# Mutating an antibody Fv against an ArsR family regulator

The target is an ArsR family transcriptional regulator from the TACK group: MGFLAQWMPVPLEEIIVDLLRRRGGVVKDRELLTMLKAMLGDVSQRELIKALLKLELHDVVRVSNIKKNLRSVTLVKQEGG

The starting Fv, numbered sequentially along each chain: VH: QVQLQESGPGLVEPSGTLSLTCAVSGGSSISGNWWTWVRQTPGTGLEWIGEIQRSGFTFYNPSLKSRVTISVDKSKNQFSLKLSSVIAADTAAYYCARWLLLPMALDYWGQGTLVTVSS VL: DIQMTQSPSSLSASVGDRVSITCRASQNINNYLNWYQQKPGKAPKLLINAANNRQSGVPSRVSGSGSGTDFTLTISSLQSEDFATYYCQQSLRLPLTFGQGTKVEIK

Predicted complex (target, then binder):
């Protein structure tokens, strides 16, 4: 428990994955940003995009354009099979 | 460190509203926490009711979604459960608990409170 | 919803016995499986997260194993304080779901 208490803050990427799981694996980026701002405060669109790019690079999510300035973020079920 | 305590009426009339409050003390807020209600009966066992983030976002068990509301009062460091239109099957021990993303578990639980639905 | 099935529903054993409780998920949950202990009149207590990670204060005689759909909680040498009901719980998807419980009674 000491490891989790004060030494390792929860990374934004892990919070995004948790929210995706809670929403059934697919969330629009606008909704995701709204939730993150309410939960964490100063989360910018730039920070969200950076985290999503990292997650996509590691095959954790897939980001698809729906229309201009609206994207769908889909959890890839690599760990869940 | 973190302590949770349920409070509320132990008896509710059929078709009424079950209303409980969980007081949270002793802990610091960390990101990723979800504040959770779980109930337990001999017939259904442990059943996750739903959860709320300190910011107000909620998720509910689809089986109860039409009747359940969870809310948070930041100023009192409390969260609450309302279950409307109760029936005898809603008689249960009700627990509040903390969900942590790391380790993805309910790590602290309140002592529980029995709520009986009876005319 | 992911259904969790525990076996057996109850067991009786003597102090010193090795006991095992199994938990089966209706679909692959990788290692997103927790174990809780509940004594009469008390709330459940988290014992193990992520299938095999023992919580602080949990004695080494209590261990978890498995992945995918089949999981086991083992108490290698049962002690009197191990009399309780044990629940598994999947943490992969909402709604969170629990096994129906296994009551361990000491002879």
């Amino acid at each position: 428990m000491g490891f989790l208490a004060q030494w390792m803050p929860v990374p934004l990427e892990e919070i995004i994955v948790d929210l995706l799981r809670r929403r059934g694996g697919v969330v629009k980026d606008r909704e995701l940003l709204t939730m993150l701002k309410a939960m964490l405060g100063d989360v910018s669109q730039r920070e969200l995009i950076k985290a999503l790019l990292k997650l996509e690079l590691h095959d954790v999510v897939r980001v698809s354009n729906i229309k201009k300035n609206l994207r769908s973020v889909t959890l890839v079920k690599q760990e869940g099979g | 460190q973190v302590q949770l305590q349920e409070s509320g009426p132990g008896l509710v009339e059929p078709s009424g509203t079950l209303s409980l409050t969980c007081a949270v003390s002793g802990g610091s807020s960390i990101s990723g926490n979800w504040w959770t209600w779980v109930r337990q009966t001999p017939g259904t066992g442990l059943e996750w009711i739903g959860e709320i983030q300190r910011s107000g976002f909620t998720f509910y068990n689809p089986s109860l979604k039409s009747r359940v509301t969870i809310s948070v009062d930041k100023s009192k460091n409390q969260f609450s459960l309302k279950l409307s239109s109760v029936i005898a099957a809603d008689t249960a021990a009700y627990y509040c608990a903390r969900w942590l993303l790391l380790p993805m578990a309910l790590d602290y639980w309140g002592q529980g409170t029995l709520v009986t639905v009876s005319s | 919803d992911i259904q969790m099935t525990q076996s057996p529903s109850s067991l009786s054993a003597s102090v010193g016995d090795r006991v095992s409780i199994t938990c089966r998920a209706s679909q692959n949950i990788n290692n997103y499986l927790n174990w809780y202990q509940q004594k009469p009149g008390k709330a459940p207590k988290l014992l193990i997260n992520a299938a095999n990670n023992r919580q602080s204060g949990v004695p080494s005689r209590v261990s978890g194993s498995g992945s995918g759909t089949d999981f086991t909680l083992t108490i290698s040498s049962l002690q009197s304080e191990d009399f309780a009901t044990y629940y598994c719980q999947q943490s992969l998807r909402l709604p969170l779901t629990f096994g129906q419980g296994t009551k361990v009674e000491i002879k």

All structures and binding outcomes here come from computation, and none has been measured.

## Variant 1

What does heavy-chain p.Gln53His + light-chain p.Asn30Ser do, when the glutamine rests against target Met39 and the asparagine against target Gly80?

Predicted affinity increases, and this variant becomes the baseline, the design that further mutations build on. The pose shifts, with the histidine still on Met39 and the serine grazing target Gln78 and Glu79. These contacts do not clearly explain the gain.

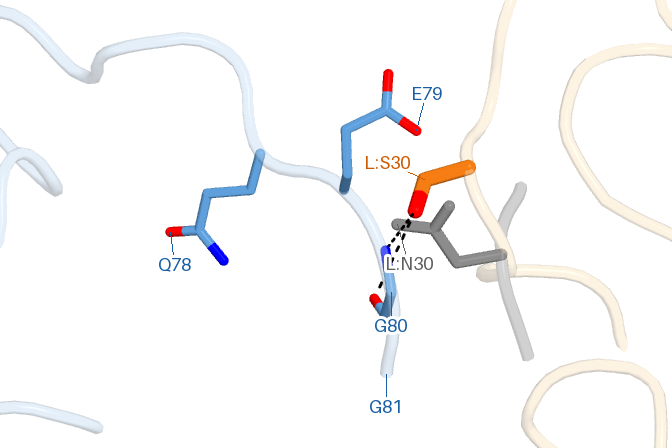
Light-chain p.Asn30Ser, with the old side chain gray, the new one orange and target Gln78 to Gly81 blue. Throughout, dashed lines are the polar contacts of just the one model drawn; the description keeps to bonds found in a majority of the models.

## Variant 2

Heavy-chain Phe57 covers target Met35, Ala38 and Met39, while light-chain Ser30 grazes target Gln78 and Glu79. How does heavy-chain p.Phe57Glu + light-chain p.Ser30Lys fare?

It is predicted to bind much more weakly, and no reliable pose emerges. A carboxylate probably suits this nonpolar patch poorly, though the lysine may contribute.

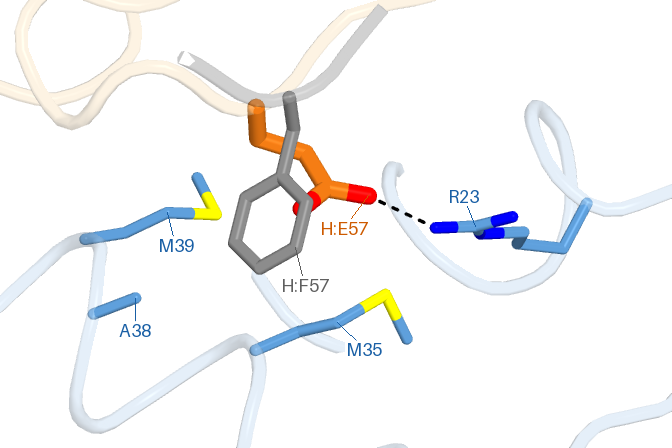
Heavy-chain p.Phe57Glu with target Met35, Ala38 and Met39.

## Variant 3

What follows from heavy-chain p.Trp34Gln + p.Trp99Gly + p.Leu102Met + light-chain p.Ser30Thr? In order, the old residues contact target Arg22, skim Asp18 and Arg22, meet Val10, and graze Gln78 and Glu79.

The predicted effect is strongly negative, and the binder cannot be placed with confidence. Removing two large rings may hollow out the binding surface.

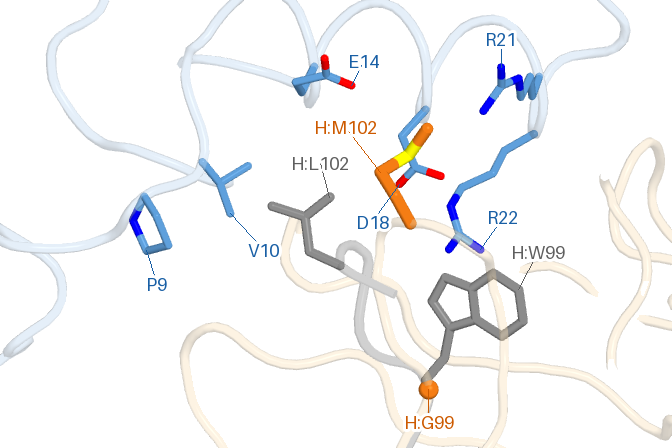
Heavy-chain p.Leu102Met + p.Trp99Gly overlaid on the earlier pose, with target Val10, Asp18 and Arg22.

## Variant 4

Heavy-chain Ser55 lies against target Ala38 and Met39, and light-chain Leu92 just reaches target Arg21. What comes of heavy-chain p.Ser55Thr + light-chain p.Leu92Arg?

Predicted affinity decreases sharply, leaving no dependable pose. The new arginine might repel Arg21, or the branched threonine might crowd the target helix.

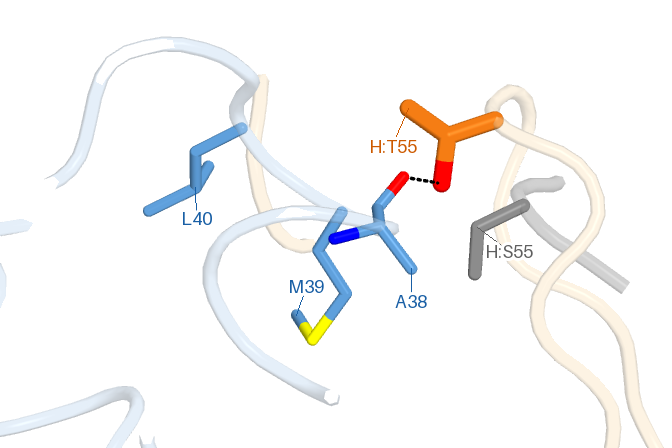
Heavy-chain p.Ser55Thr with target Ala38, Met39 and Leu40.

## Variant 5

How does heavy-chain p.Glu51Tyr + light-chain p.Ser30Arg compare with the baseline? The glutamate forms a salt bridge with target Arg22, and the serine brushes target Gln78 and Glu79.

The pair is predicted to be very harmful, and the pose is uncertain. Tyrosine cannot supply a countercharge for Arg22, a plausible cause that is not tested alone.

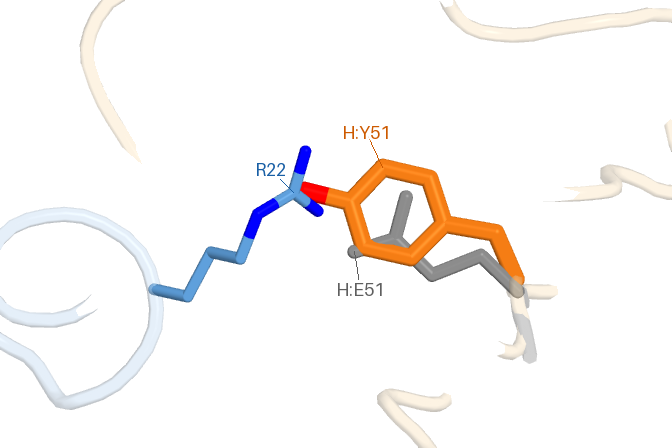
Heavy-chain p.Glu51Tyr overlaid on the earlier pose, with target Arg22.

## Variant 6

What about heavy-chain p.Ser31Pro + p.Trp34Phe + p.His53Phe + light-chain p.Arg93His? The old residues touch target Met8, Arg22, Met39 and, faintly, Gly24, respectively.

This variant is predicted to bind far more weakly. Without a trustworthy pose the cause is unclear, though proline could distort its loop and phenylalanine may fill the tryptophan's space poorly.

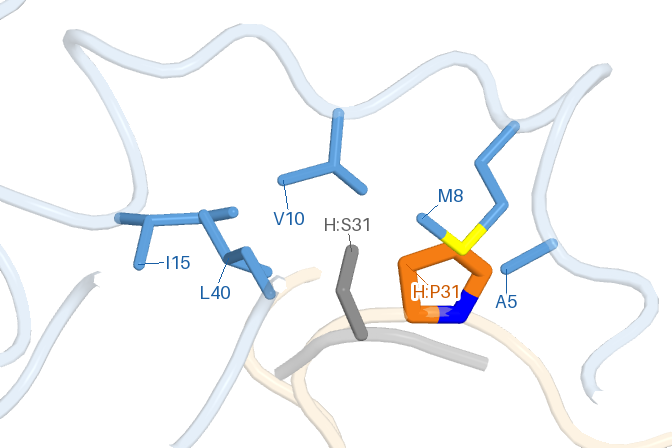
Heavy-chain p.Ser31Pro overlaid on the earlier pose, with target Met8, Val10 and Leu40.

## Variant 7

Heavy-chain Phe57 sits on target Met35, Ala38 and Met39, and light-chain Arg93 hardly reaches target Gly24. What does heavy-chain p.Phe57Ile + light-chain p.Arg93Phe bring?

Predicted affinity increases greatly, and both mutations enter the baseline. In a shifted pose, the isoleucine keeps both methionines and the new phenylalanine lies against target Arg21 and Gly24. Heavy-chain Trp34 gains target Met39, while heavy-chain Leu101 leaves target Ile15. Trading a positive charge for a ring beside Arg21 may help, but the mutations share the credit.

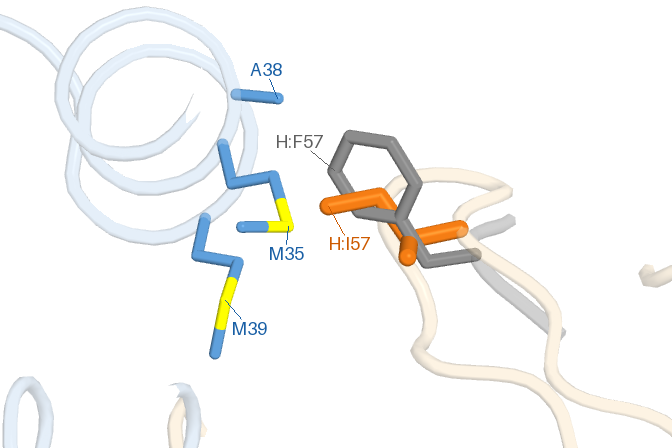
Heavy-chain p.Phe57Ile with target Met35, Ala38 and Met39.

## Variant 8

What happens with heavy-chain p.Leu101Phe + light-chain p.Leu94Met, where the leucines contact target Asp18 and Arg22, respectively?

The predicted effect is strongly negative. Both contacts survive, and the phenylalanine adds target Val10 and Glu14, so lost packing at these sites is no explanation. The pose moves, perhaps to accommodate the bulkier ring.

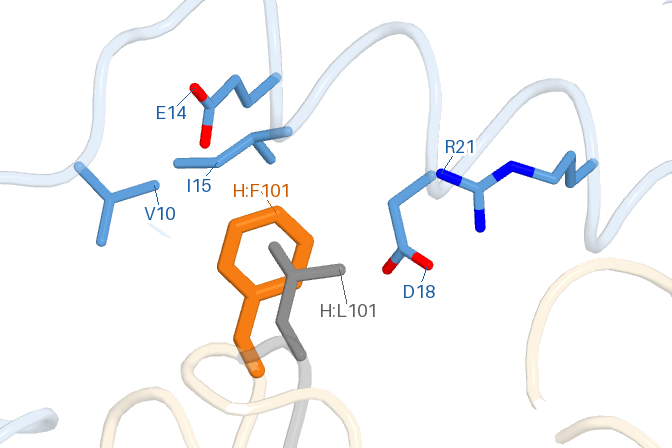
Heavy-chain p.Leu101Phe with target Val10, Glu14 and Asp18.

## Variant 9

How does heavy-chain p.Ser28Pro + light-chain p.Asn28Asp + p.Ser30Glu + p.Phe93Ile perform? Heavy-chain Ser28 skims target Met1, Gly2 and Trp7. Light-chain Asn28 grazes target Glu79, Ser30 now has no stable partner, and Phe93 covers target Arg21 and Gly24.

Predicted affinity decreases steeply. The pose shifts, the proline only brushes Trp7, and none of the new light-chain residues holds a contact. Losing the ring's packing is a likely contributor.

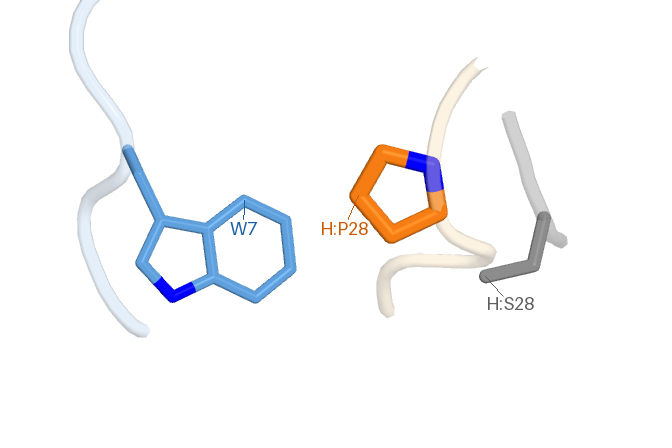
Heavy-chain p.Ser28Pro with target Trp7, the old binder overlaid on the new pose.

## Variant 10

What results from heavy-chain p.Leu101Ile + p.Pro103Leu + p.Met104Gln + light-chain p.Asn31Ser? The old leucine touches target Asp18 and the methionine target Arg21, while the other two lack lasting contacts.

The variant is predicted to bind more tightly and becomes the baseline. The isoleucine stays on Asp18, the glutamine hydrogen-bonds to Asp18 and Arg21, and the other two still lack steady partners. Light-chain Tyr32 also gains a hydrogen bond to target Arg21. An amide can donate to a carboxylate and accept from an arginine, which may explain the gain, although the glutamine is not tested alone.

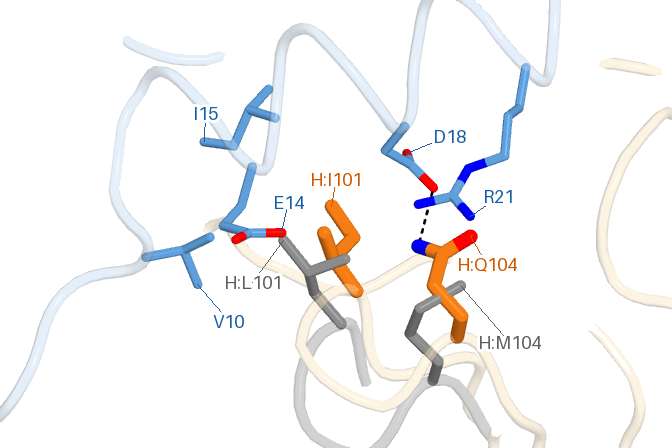
Heavy-chain p.Leu101Ile + p.Met104Gln with target Glu14, Asp18 and Arg21.

## Variant 11

Heavy-chain Asn33 has no stable target contact, and heavy-chain Trp99 skims target Asp18 and Arg22. What does p.Asn33Gly + p.Trp99Phe do?

Predicted affinity is essentially unchanged, and the baseline stays. The phenylalanine settles against Arg22, while heavy-chain Glu51 loses its packing there and light-chain Phe93 leaves target Gly25. Gains and losses may cancel.

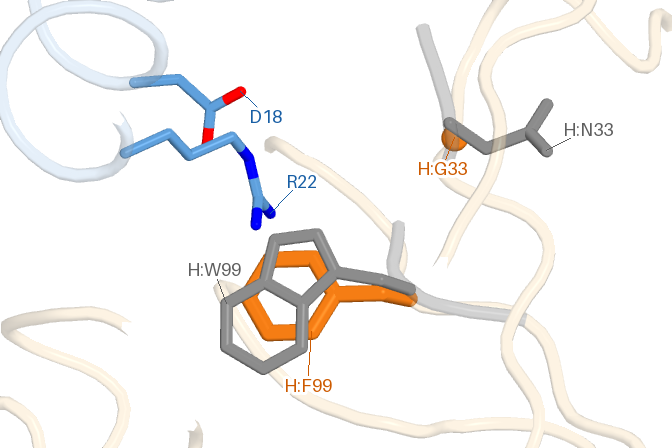
Heavy-chain p.Trp99Phe + p.Asn33Gly with target Asp18 and Arg22.

## Variant 12

How does heavy-chain p.Ser31Ile + p.His53Tyr + light-chain p.Asn28Gln + p.Leu92Glu turn out? In order, the old residues graze target Met39 and Leu40, rest on Met39, hydrogen-bond to Glu79, and lean on Arg21.

The set is predicted to be very harmful, even though the glutamate forms a salt bridge with Arg21 and the isoleucine reaches target Met8. The Glu79 bond disappears, as does packing by heavy-chain Trp34, Ile57 and Gln104 against target Leu19, Met35 and Arg21, respectively. These losses probably outweigh the additions.

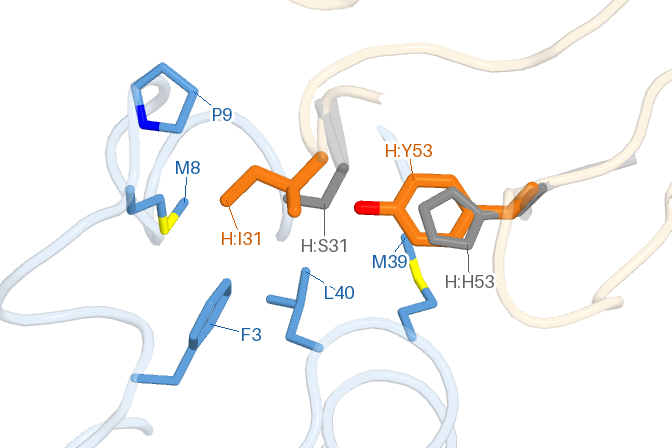
Heavy-chain p.Ser31Ile + p.His53Tyr with target Met8, Met39 and Leu40.

## Variant 13

Light-chain Asn28 hydrogen-bonds to target Glu79, and light-chain Ser30 to the backbone of target Gln78. What is the effect of p.Asn28Thr + p.Ser30Glu?

The pair is predicted to be harmless but no better, and is not kept. The glutamate preserves the backbone bond, while the threonine merely brushes target Lys77. This edge of the interface seems tolerant.

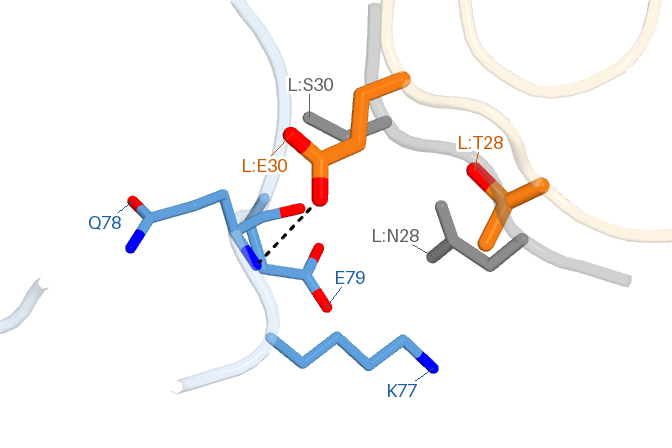
Light-chain p.Ser30Glu + p.Asn28Thr with target Lys77, Gln78 and Glu79.

## Variant 14

What comes of heavy-chain p.Trp99Arg + light-chain p.Phe93Asn? The tryptophan lightly touches target Asp18 and Arg22, and the phenylalanine spans target Arg21, Gly24, Gly25 and Lys77.

Predicted affinity decreases greatly, with no credible pose. Asparagine probably cannot replace the ring's broad surface, and the added arginine may repel Arg22.

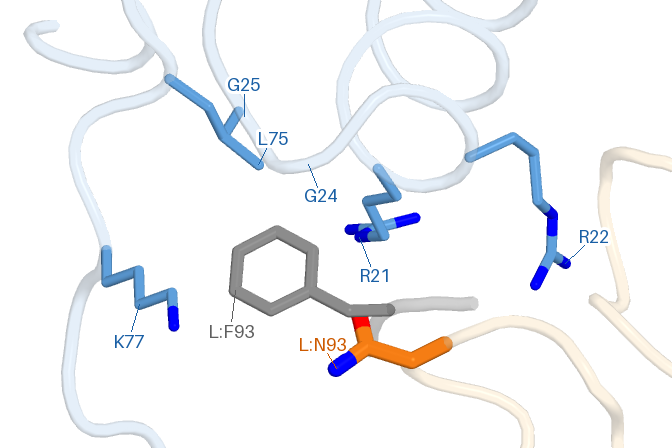
Light-chain p.Phe93Asn with target Arg21, Gly24, Gly25 and Lys77.

## Variant 15

How does heavy-chain p.Ser31Arg + p.Trp34Asp + light-chain p.Tyr32Gln + p.Leu92Gln fare? The serine grazes target Met39 and Leu40, and the tryptophan hydrogen-bonds to target Asp18 amid Leu19, Arg22 and Met39. Both light-chain residues touch target Arg21, the tyrosine with a hydrogen bond.

The predicted effect is severely negative, and the pose is unresolved. The mutations likely strip away central packing while setting a negative charge beside Asp18.

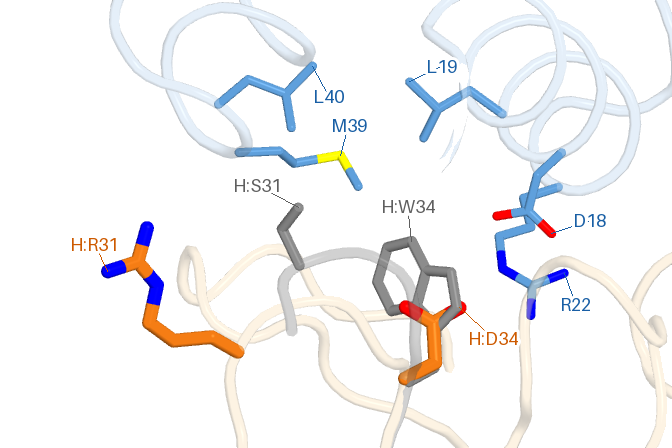
Heavy-chain p.Trp34Asp + p.Ser31Arg overlaid on the earlier pose, with target Asp18, Leu19, Arg22 and Met39.

## Variant 16

Heavy-chain Ser55 now only skims target Ala38 and Met39, and light-chain Leu92 leans on target Arg21. What does heavy-chain p.Ser55Ala + light-chain p.Leu92Tyr change?

The predicted effect is about neutral, so the baseline stands. The alanine fits against Ala38, the tyrosine grazes target Arg21 and Lys77, and heavy-chain Gln104 lets go of Arg21. Better nonpolar packing may offset that loss.

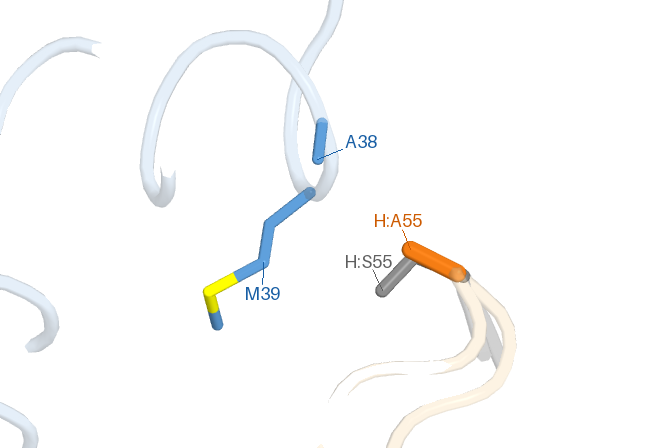
Heavy-chain p.Ser55Ala with target Ala38 and Met39.

## Variant 17

What follows from heavy-chain p.Ile101Glu + light-chain p.Gln27Leu, when the isoleucine lies on target Asp18 and the glutamine just reaches target Lys77?

The variant is predicted to bind far more weakly. In a shifted pose, the glutamate forms a salt bridge with target Arg22 but sits close to Asp18, which loses its hydrogen bond with heavy-chain Trp34. Repulsion between the carboxylates plausibly costs more than the bridge returns.

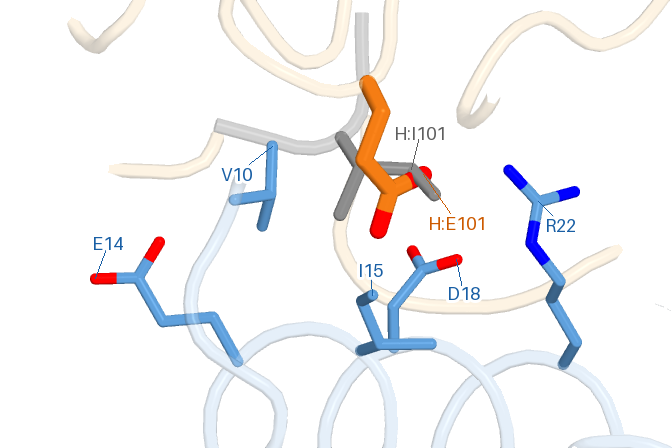
Heavy-chain p.Ile101Glu with target Glu14, Asp18 and Arg22.

## Variant 18

Heavy-chain His53 touches target Met39, and heavy-chain Phe59 lies across target Arg22 and Arg23. How does p.His53Ile + p.Phe59Glu compare?

It is predicted to be very harmful, and no reliable pose is found. These arginines may favor a flat ring over another countercharge, though losing the histidine could also matter.

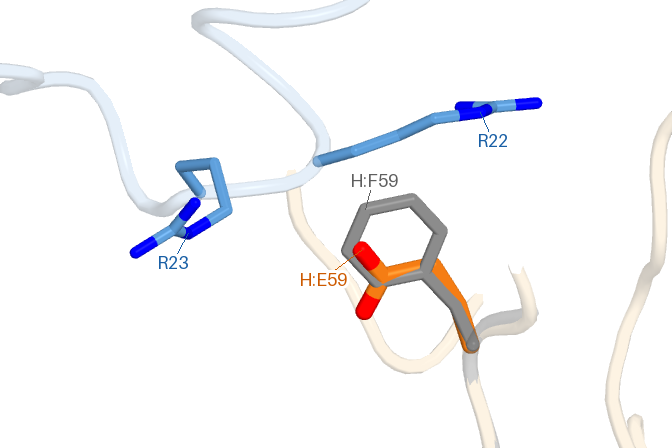
Heavy-chain p.Phe59Glu overlaid on the earlier pose, with target Arg22 and Arg23.

## What the predictions favor

The best design is variant 10, which also carries the mutations of variants 1 and 7. It has a confidently modelled interface and is predicted to bind far more tightly than the starting Fv.

Its sequence: VH: QVQLQESGPGLVEPSGTLSLTCAVSGGSSISGNWWTWVRQTPGTGLEWIGEIHRSGITFYNPSLKSRVTISVDKSKNQFSLKLSSVIAADTAAYYCARWLILLQALDYWGQGTLVTVSS VL: DIQMTQSPSSLSASVGDRVSITCRASQNISSYLNWYQQKPGKAPKLLINAANNRQSGVPSRVSGSGSGTDFTLTISSLQSEDFATYYCQQSLFLPLTFGQGTKVEIK

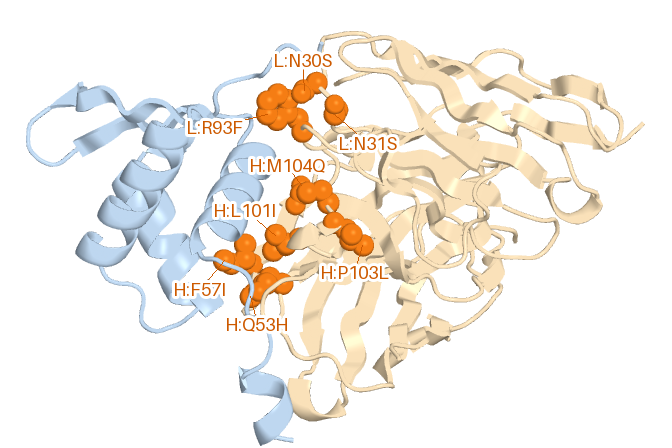
The final complex, with the target pale blue, the binder pale orange and side chains that differ from the start as orange spheres.

The predictions favor a binder that surrounds target Asp18, Arg21 and Arg22 with rings and well-placed polar groups. Asp18 takes hydrogen bonds from heavy-chain Trp34 and Gln104, with aliphatic heavy-chain Ile101 alongside. Target Arg21 meets the same glutamine and light-chain Tyr32, Leu92 and Phe93. Target Arg22 pairs with acidic heavy-chain Glu51 and is enclosed by heavy-chain Trp34 and Phe59 and light-chain Leu94. Nearby, target Met35 and Met39 suit the packing offered by heavy-chain Ile57 and, for Met39, heavy-chain His53.

There appears to be room for some polar alternatives at light-chain 28 and 30, and for a smaller ring at heavy-chain 99. The predictions disfavor variants that put acids at heavy-chain 34, 57, 59 or 101, add a ring at heavy-chain 101, charge light-chain 92, or replace heavy-chain Trp34, heavy-chain Glu51 or light-chain Phe93. Since every variant combines mutations, these preferences are inferences, but they suggest that a new salt bridge is a poor trade when it disturbs the surrounding packing and hydrogen bonds.